Reading a minibinder interface, one mutant at a time

The target is a CENP-V/GFA domain-containing protein, with this sequence: MAKGSCMCGQVEYEYTGEPAVTALCHCIDCQKWTGGPYTSNAVVPRTNFKVTKGTPKDYDAVGASGKINKHWFCSNCGSSLYTELEVMPDMTCVKAGGLDGGHASLGNSIGVEFYTKDRVNYLNAVEGAKQETHFG

The starting design is an 80-residue minibinder: GNSPFSSAEWGSLSEAEQMAIINRLLARLAKEGMSGYRNILKMMLKNEIKKAQERGEAVTDAKVTELFDKLLADFKALLQ

Backbone model:
Amino acid sequence: MAKGSCMCGQVEYEYTGEPAVTALCHCIDCQKWTGGPYTSNAVVPRTNFKVTKGTPKDYDAVGASGKINKHWFCSNCGSSLYTELEVMPDMTCVKAGGLDGGHASLGNSIGVEFYTKDRVNYLNAVEGAKQETHFG
Amino acid sequence: GNSPFSSAEWGSLSEAEQMAIINRLLARLAKEGMSGYRNILKMMLKNEIKKAQERGEAVTDAKVTELFDKLLADFKALLQ
């Protein structure tokens, strides 16, 4: 059981089980949405994820493939919470920054980095993580 | 084919039998350098099988293999 919330506490959520994959995404949209150099993600089955308090707001971005990437955030404080990708309709991509342990909730195990073509030059690849130039 | 999974319906198989079939398909990922995606592809395949059952489709060995082949091809396309 992992729990998370927005910065102001109005939206809370949880997921069960282990993530199917842990990933960083370096794409420009992730950078713009969070203000950081990437997003950290616990990718979980949607059936294992639920919002337990409040109602997040959504924004649809159109990815390079023309498919929708739905971004869920807190309308009061703006915290980025999770995304739902049309290309992976069975999965929820939980943004680890909102988990109660923050990004450290993923431990020392990042399985893959996506959109490494956009990785900022002051960051190194995570050792042991699969490197993918694109996704989507 | 040569599949040990007969025409038996998926729902008539034990959990162990179901996972053995899934794991045999997932074993193909190593040959393609995709072992790191085993868990996500396993979960996605299980969901596709469940959705096929909910639609009332017969889920045989051929159907499970077809679902996996399409899923793998679609996933690989996302990585290009």

The site on the target combines strand residues, including A20, V21, P45, M91, V112, F114, K130 and E132, with two loop stretches, V87 to D90 and H134 to G136. Much of it is nonpolar, with negative charges at D90 and E132.

From the binder's second helix, N39, I40 and M43 lie against target A20, with I40 also reaching target M88 and M91, and M43 reaching target P45. Further along, binder N47, E48 and K51 gather around target D90. From the third helix, F75, L78 and L79 surround target F135. Binder Y37, in a loop, hydrogen bonds to target E132.

Every structure and binding outcome here is a computed prediction, not a measurement. All substitutions are in the binder, and each mutant is made from and compared with the best design so far, called the reference.

The first mutant, G33→E with L79→N, is flagged for a large drop in predicted affinity. G33, in a loop, only grazes target K130, while L79 rests against target E132 and F135. The mutant cannot be placed reliably, so its contacts are unknown. A small polar amide is plausibly a poor replacement for leucine beside an aromatic ring, but the new glutamate may also contribute. The starting design remains the reference.

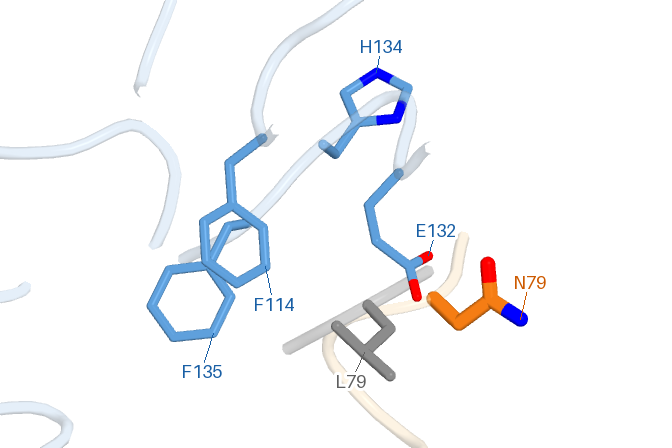
L79→N laid onto the reference pose near target F114, E132, H134 and F135, with the old side chain gray, the new one orange and target residues blue. In every panel, a dashed line is a polar contact in that particular model; the discussion ignores those that don't recur across predictions.

Introducing N47→H and F75→I is expected to lower binding. In the reference, N47 leans on target D90 and F75 on target F135. The mutant has no dependable bound model. Histidine may crowd the aspartate, or isoleucine may be a poorer partner for the target ring, and the two effects cannot be separated. Neither substitution is kept.

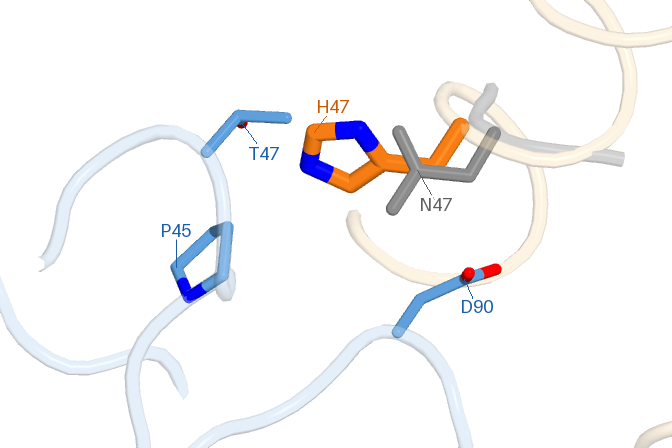
N47→H beside target P45, T47 and D90.

Introduced alone, L78→N gives a predicted affinity that is severely compromised. L78 nestles against target V87, F135 and G136, and its backbone hydrogen bonds to that of G136. The mutant's position on the target is uncertain. Asparagine is near leucine in size but costly to remove from water, so the likely problem is polarity in a greasy spot. Leucine stays.

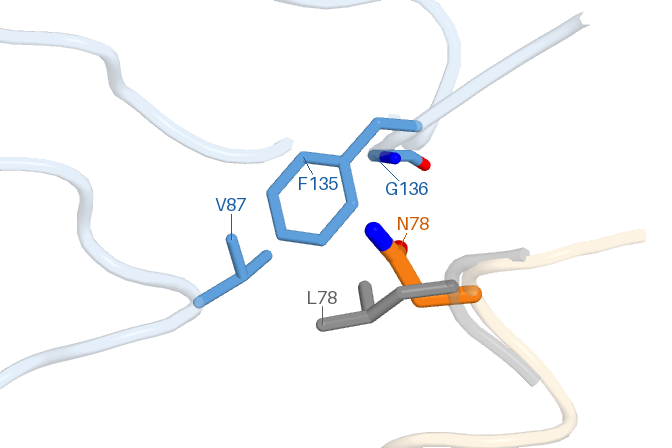
L78→N laid onto the reference pose, with target V87, F135 and G136.

With E48→K, modelled binding is likely about equal to that of the reference. E48 holds a negative charge close to target D90, so reversing it might seem helpful. Yet the new lysine hardly reaches D90, and binder K51 loses its salt bridge to that residue. The relief and the loss may cancel, and the substitution is not kept.

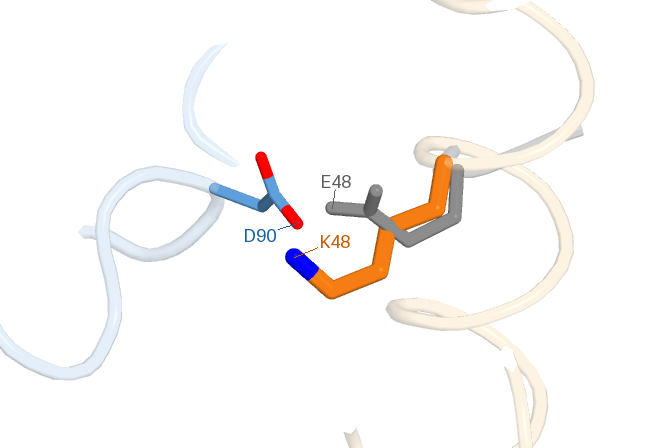
E48→K beside target D90.

The predicted effect of M43→T with K51→R, judged against the reference, is a large improvement in binding. M43 lies on target A20 and P45, whereas the shorter threonine sits against P45 and M91. Arginine preserves the salt bridge to target D90. Nearby, binder I40 moves from target A20 to V21, and binder E48 is no longer close to D90. A compact side chain may let the helix seat better, and arginine's broad guanidinium group may hold a carboxylate better than lysine does. The credit belongs to the pair, and this mutant becomes the reference.

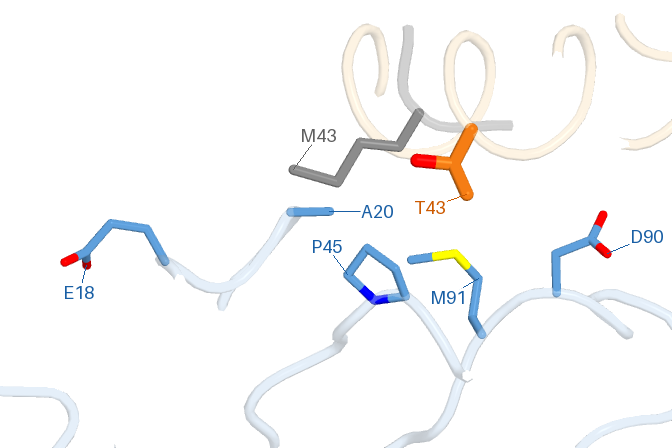
M43→T among target E18, A20, P45, D90 and M91.

For N47→G, the affinity prediction goes up. In the reference, N47 touches target D90 and hydrogen bonds to it, while glycine makes almost no contact. Binder M44 now meets target M88 in place of binder I40, and binder E48 is again near D90. Losing a hydrogen bond need not be costly when water can supply one, and removing the side chain may let the helix settle against the target loop. G47 joins T43 and R51 in the reference.

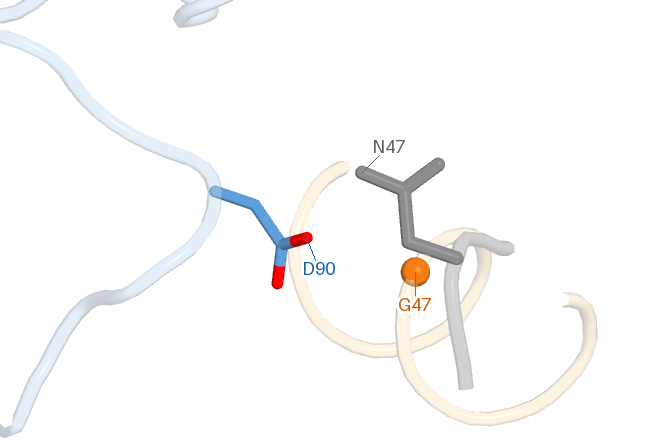
N47→G beside target D90.

Introducing L79→Q is predicted to weaken binding. L79 now contacts target F114, E132 and F135. Glutamine stays against E132 and adds a hydrogen bond to it, but leaves both aromatic rings. The polar bond apparently does not repay the lost nonpolar contact, so leucine is retained.

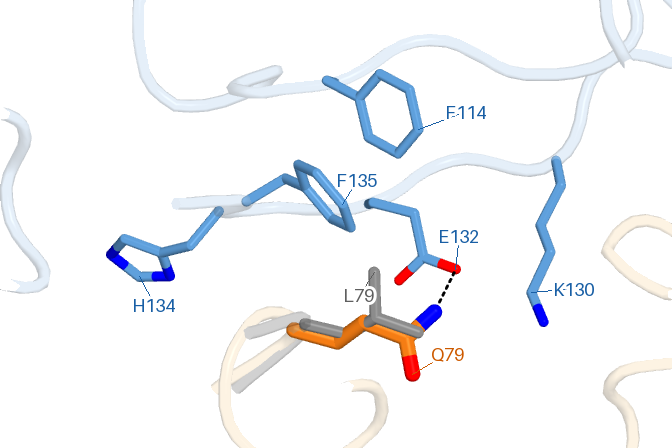
L79→Q with target F114, K130, E132, H134 and F135.

Placed in the second helix, N39→G gives a computed affinity that is essentially conserved. Asparagine rests on target A20, which glycine only brushes, and binder I40 regains target M88. The asparagine contact seems either minor or easily compensated. The reference is unchanged.

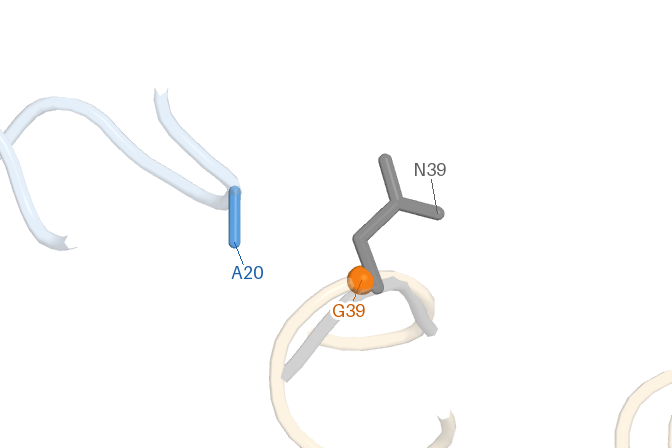
N39→G beside target A20.

Modelled binding for F75→W is likely on a par with the reference. Tryptophan keeps the phenylalanine's contact with target F135 and extends to target M88. There seems to be room for a larger aromatic ring, but the added contact brings no clear benefit, and F75 stays.

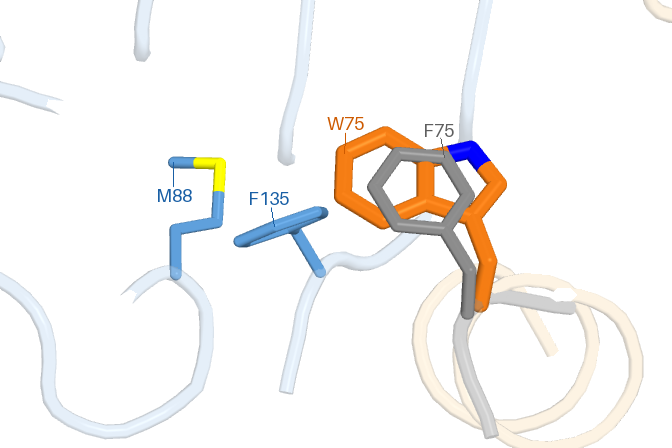
F75→W with target M88 and F135.

The expected effect of N39→F with T43→L is a large reduction in binding. The binder shifts on the target. Position 39 leaves target A20 for V87, M88 and F135, position 43 leaves target P45 and M91 for F114, and binder Y37 loses its contact with F114. The two bulkier side chains may not fit the original arrangement, although neither can be blamed alone. Both are dropped.

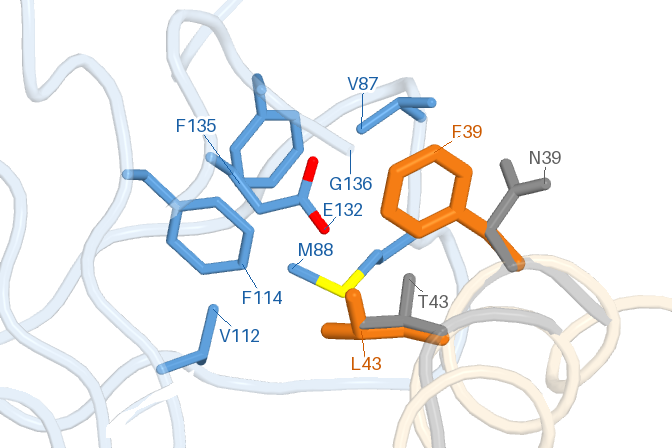
T43→L and N39→F, with the reference binder laid onto the new pose, near target V87, M88, F114 and F135.

The pair R51→A and L78→A is flagged as far weaker in predicted affinity. It removes both the salt bridge to target D90 and the leucine side chain that lies on target V87, F135 and G136. No trustworthy bound arrangement emerges, plausibly because two helices each lose a hold at once. The reference stands.

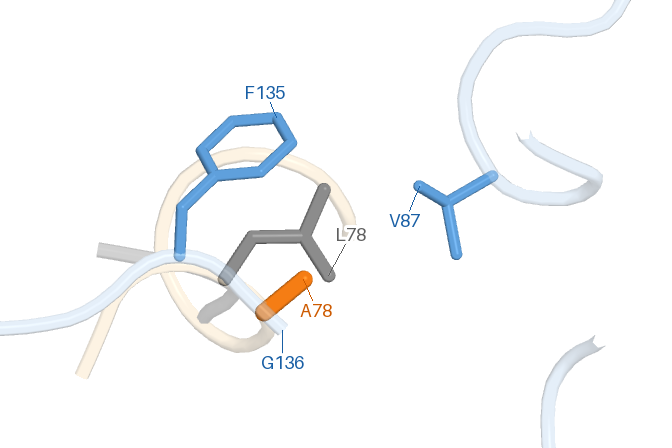
L78→A laid onto the reference pose, with target V87, F135 and G136.

Introducing T43→L with L79→V is expected to reduce binding. Leucine at 43 still touches target P45 and M91, and valine at 79 still touches target F114, E132 and F135, so the contacts do not explain the result. Leucine could be too large for one spot, or valine too short for the other. Neither is carried forward.

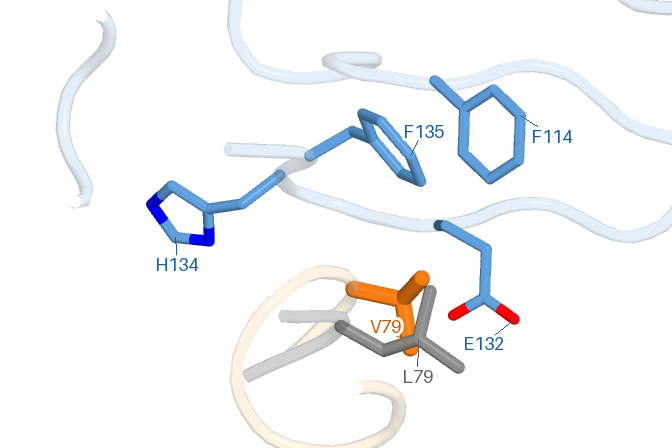
L79→V with target F114, E132, H134 and F135.

Introduced together, F75→K and Q80→K give a predicted affinity that is compromised. Lysine at 75 gives up target F135 and only skims target M88. At the binder's last residue, the hydrogen bond to target H134 uses the backbone and survives. The lost aromatic contact is the more obvious suspect, though the pairing leaves this unproven. The reference keeps F75 and Q80.

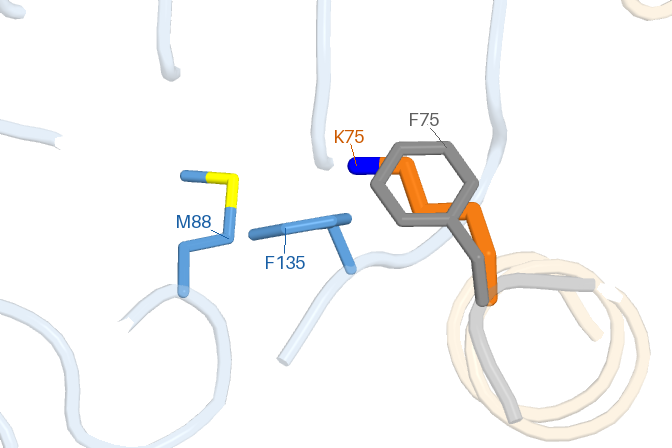
F75→K with target M88 and F135.

With M44→F, modelled binding is likely far worse than that of the reference. Methionine, in the second helix, touches target M88, while phenylalanine touches both M88 and M91. The contacts alone do not account for the drop. One possibility is that a rigid ring wedges into space where a flexible chain can adapt. M44 stays.

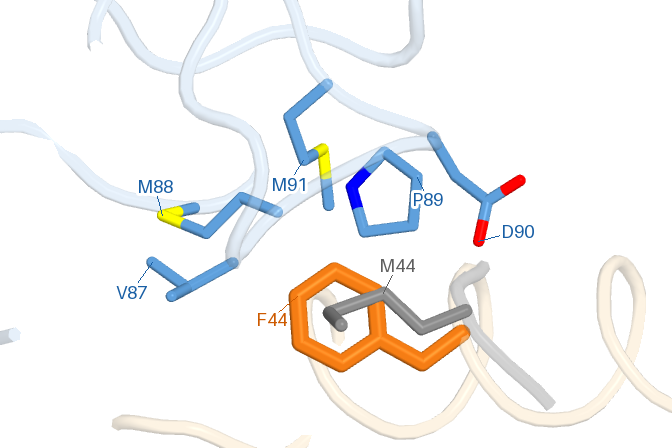
M44→F beside target V87, M88, P89, D90 and M91.

Judged against the reference, the predicted effect of R51→Y is a steep reduction in binding. Arginine pairs with target D90, and the tyrosine mutant has no reliable placement. Tyrosine is large and can donate a hydrogen bond, but it lacks the positive charge that probably suits this position. Arginine is retained.

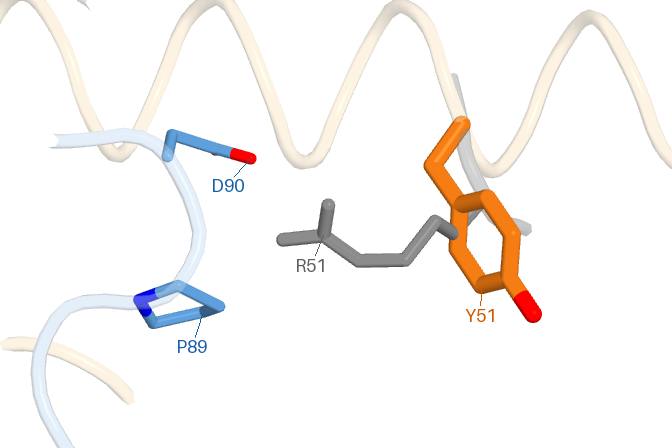
R51→Y beside target P89 and D90.

For E66→Q, the affinity prediction is about flat. This third-helix position makes no lasting contact with the target as either residue, which probably explains why removing its charge matters little. The substitution is not kept.

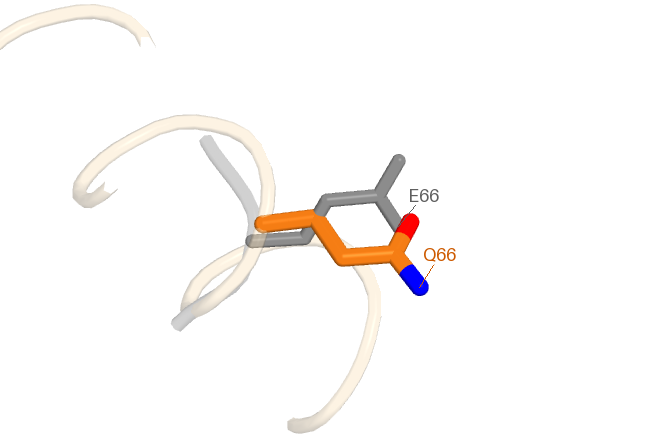
E66→Q, with no target residue close enough to be drawn.

Introducing M44→S is expected to leave binding roughly intact. Serine gives up target M88 and only grazes target D90, while binder I40 picks up M88. That handover may cover the loss. Taken with the phenylalanine mutant, this suggests that position 44 tolerates shrinking much better than added rigid bulk. The reference keeps methionine.

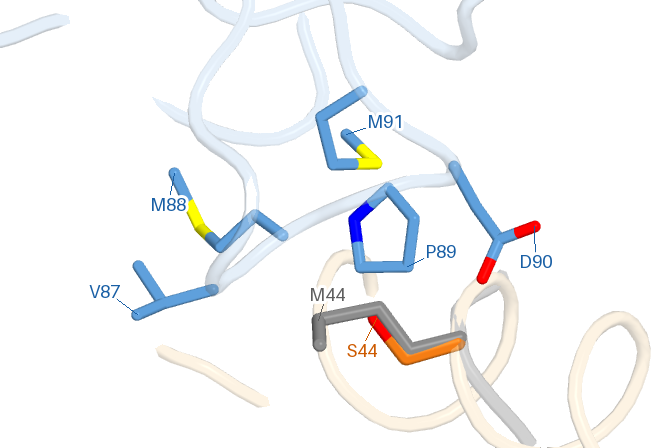
M44→S beside target V87, M88, P89, D90 and M91.

Introduced on its own, R51→A gives a predicted affinity that is badly compromised. The salt bridge to target D90 disappears, and alanine finds no stable partner. Since binder L78 is untouched this time, losing the arginine is enough by itself to cause a large drop. The bridge appears to matter more here than in the starting design, where E48→K disrupts the lysine version at no net cost. R51 stays.

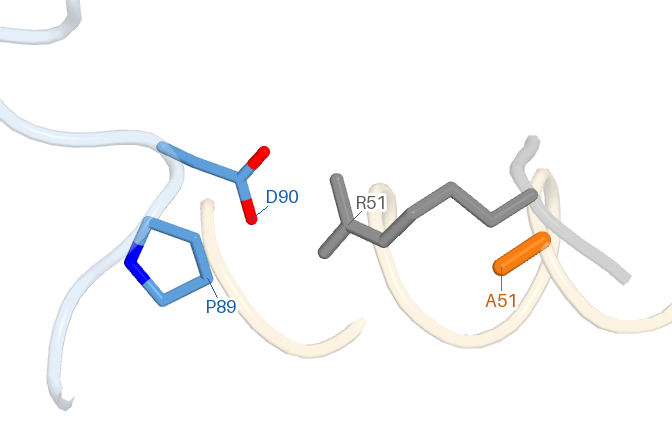
R51→A beside target P89 and D90.

The best design overall carries M43→T, N47→G and K51→R. It has a confidently modelled interface and is predicted to bind far better than the start. Its sequence is: GNSPFSSAEWGSLSEAEQMAIINRLLARLAKEGMSGYRNILKTMLKGEIKRAQERGEAVTDAKVTELFDKLLADFKALLQ

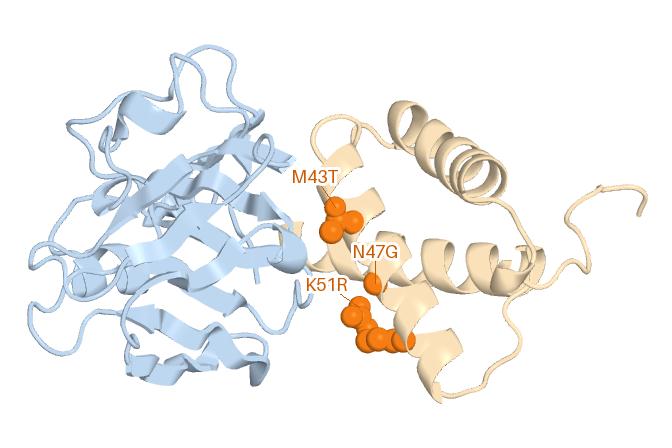
The whole final complex, with the target pale blue, the binder pale orange and the side chains that differ from the start as orange spheres.

Against this target, the predictions favor a binder that combines a charge pair with a nonpolar patch. The charge pair is binder R51 with target D90, and neither alanine nor tyrosine can stand in for the arginine. The patch is binder F75, L78 and L79 against target V87, F114 and F135. Leucine is favored at 78 and 79, where polar amides fare worse even when they add a hydrogen bond. Position 75 accepts either phenylalanine or tryptophan, while the evidence against nonaromatic residues there comes only from double mutants.

Along the binder's second helix, the predictions favor restraint in size: threonine at 43 against target P45 and M91, at least alongside R51, glycine at 47 facing target D90, and a flexible or small residue at 44. Binder Y37 and I40 also sit in the interface but are never varied, and positions 39, 48 and 66 each tolerate the single substitution tried. The things to avoid are losing the positive charge at 51, making the third-helix patch polar, and adding bulk where the second helix meets the target.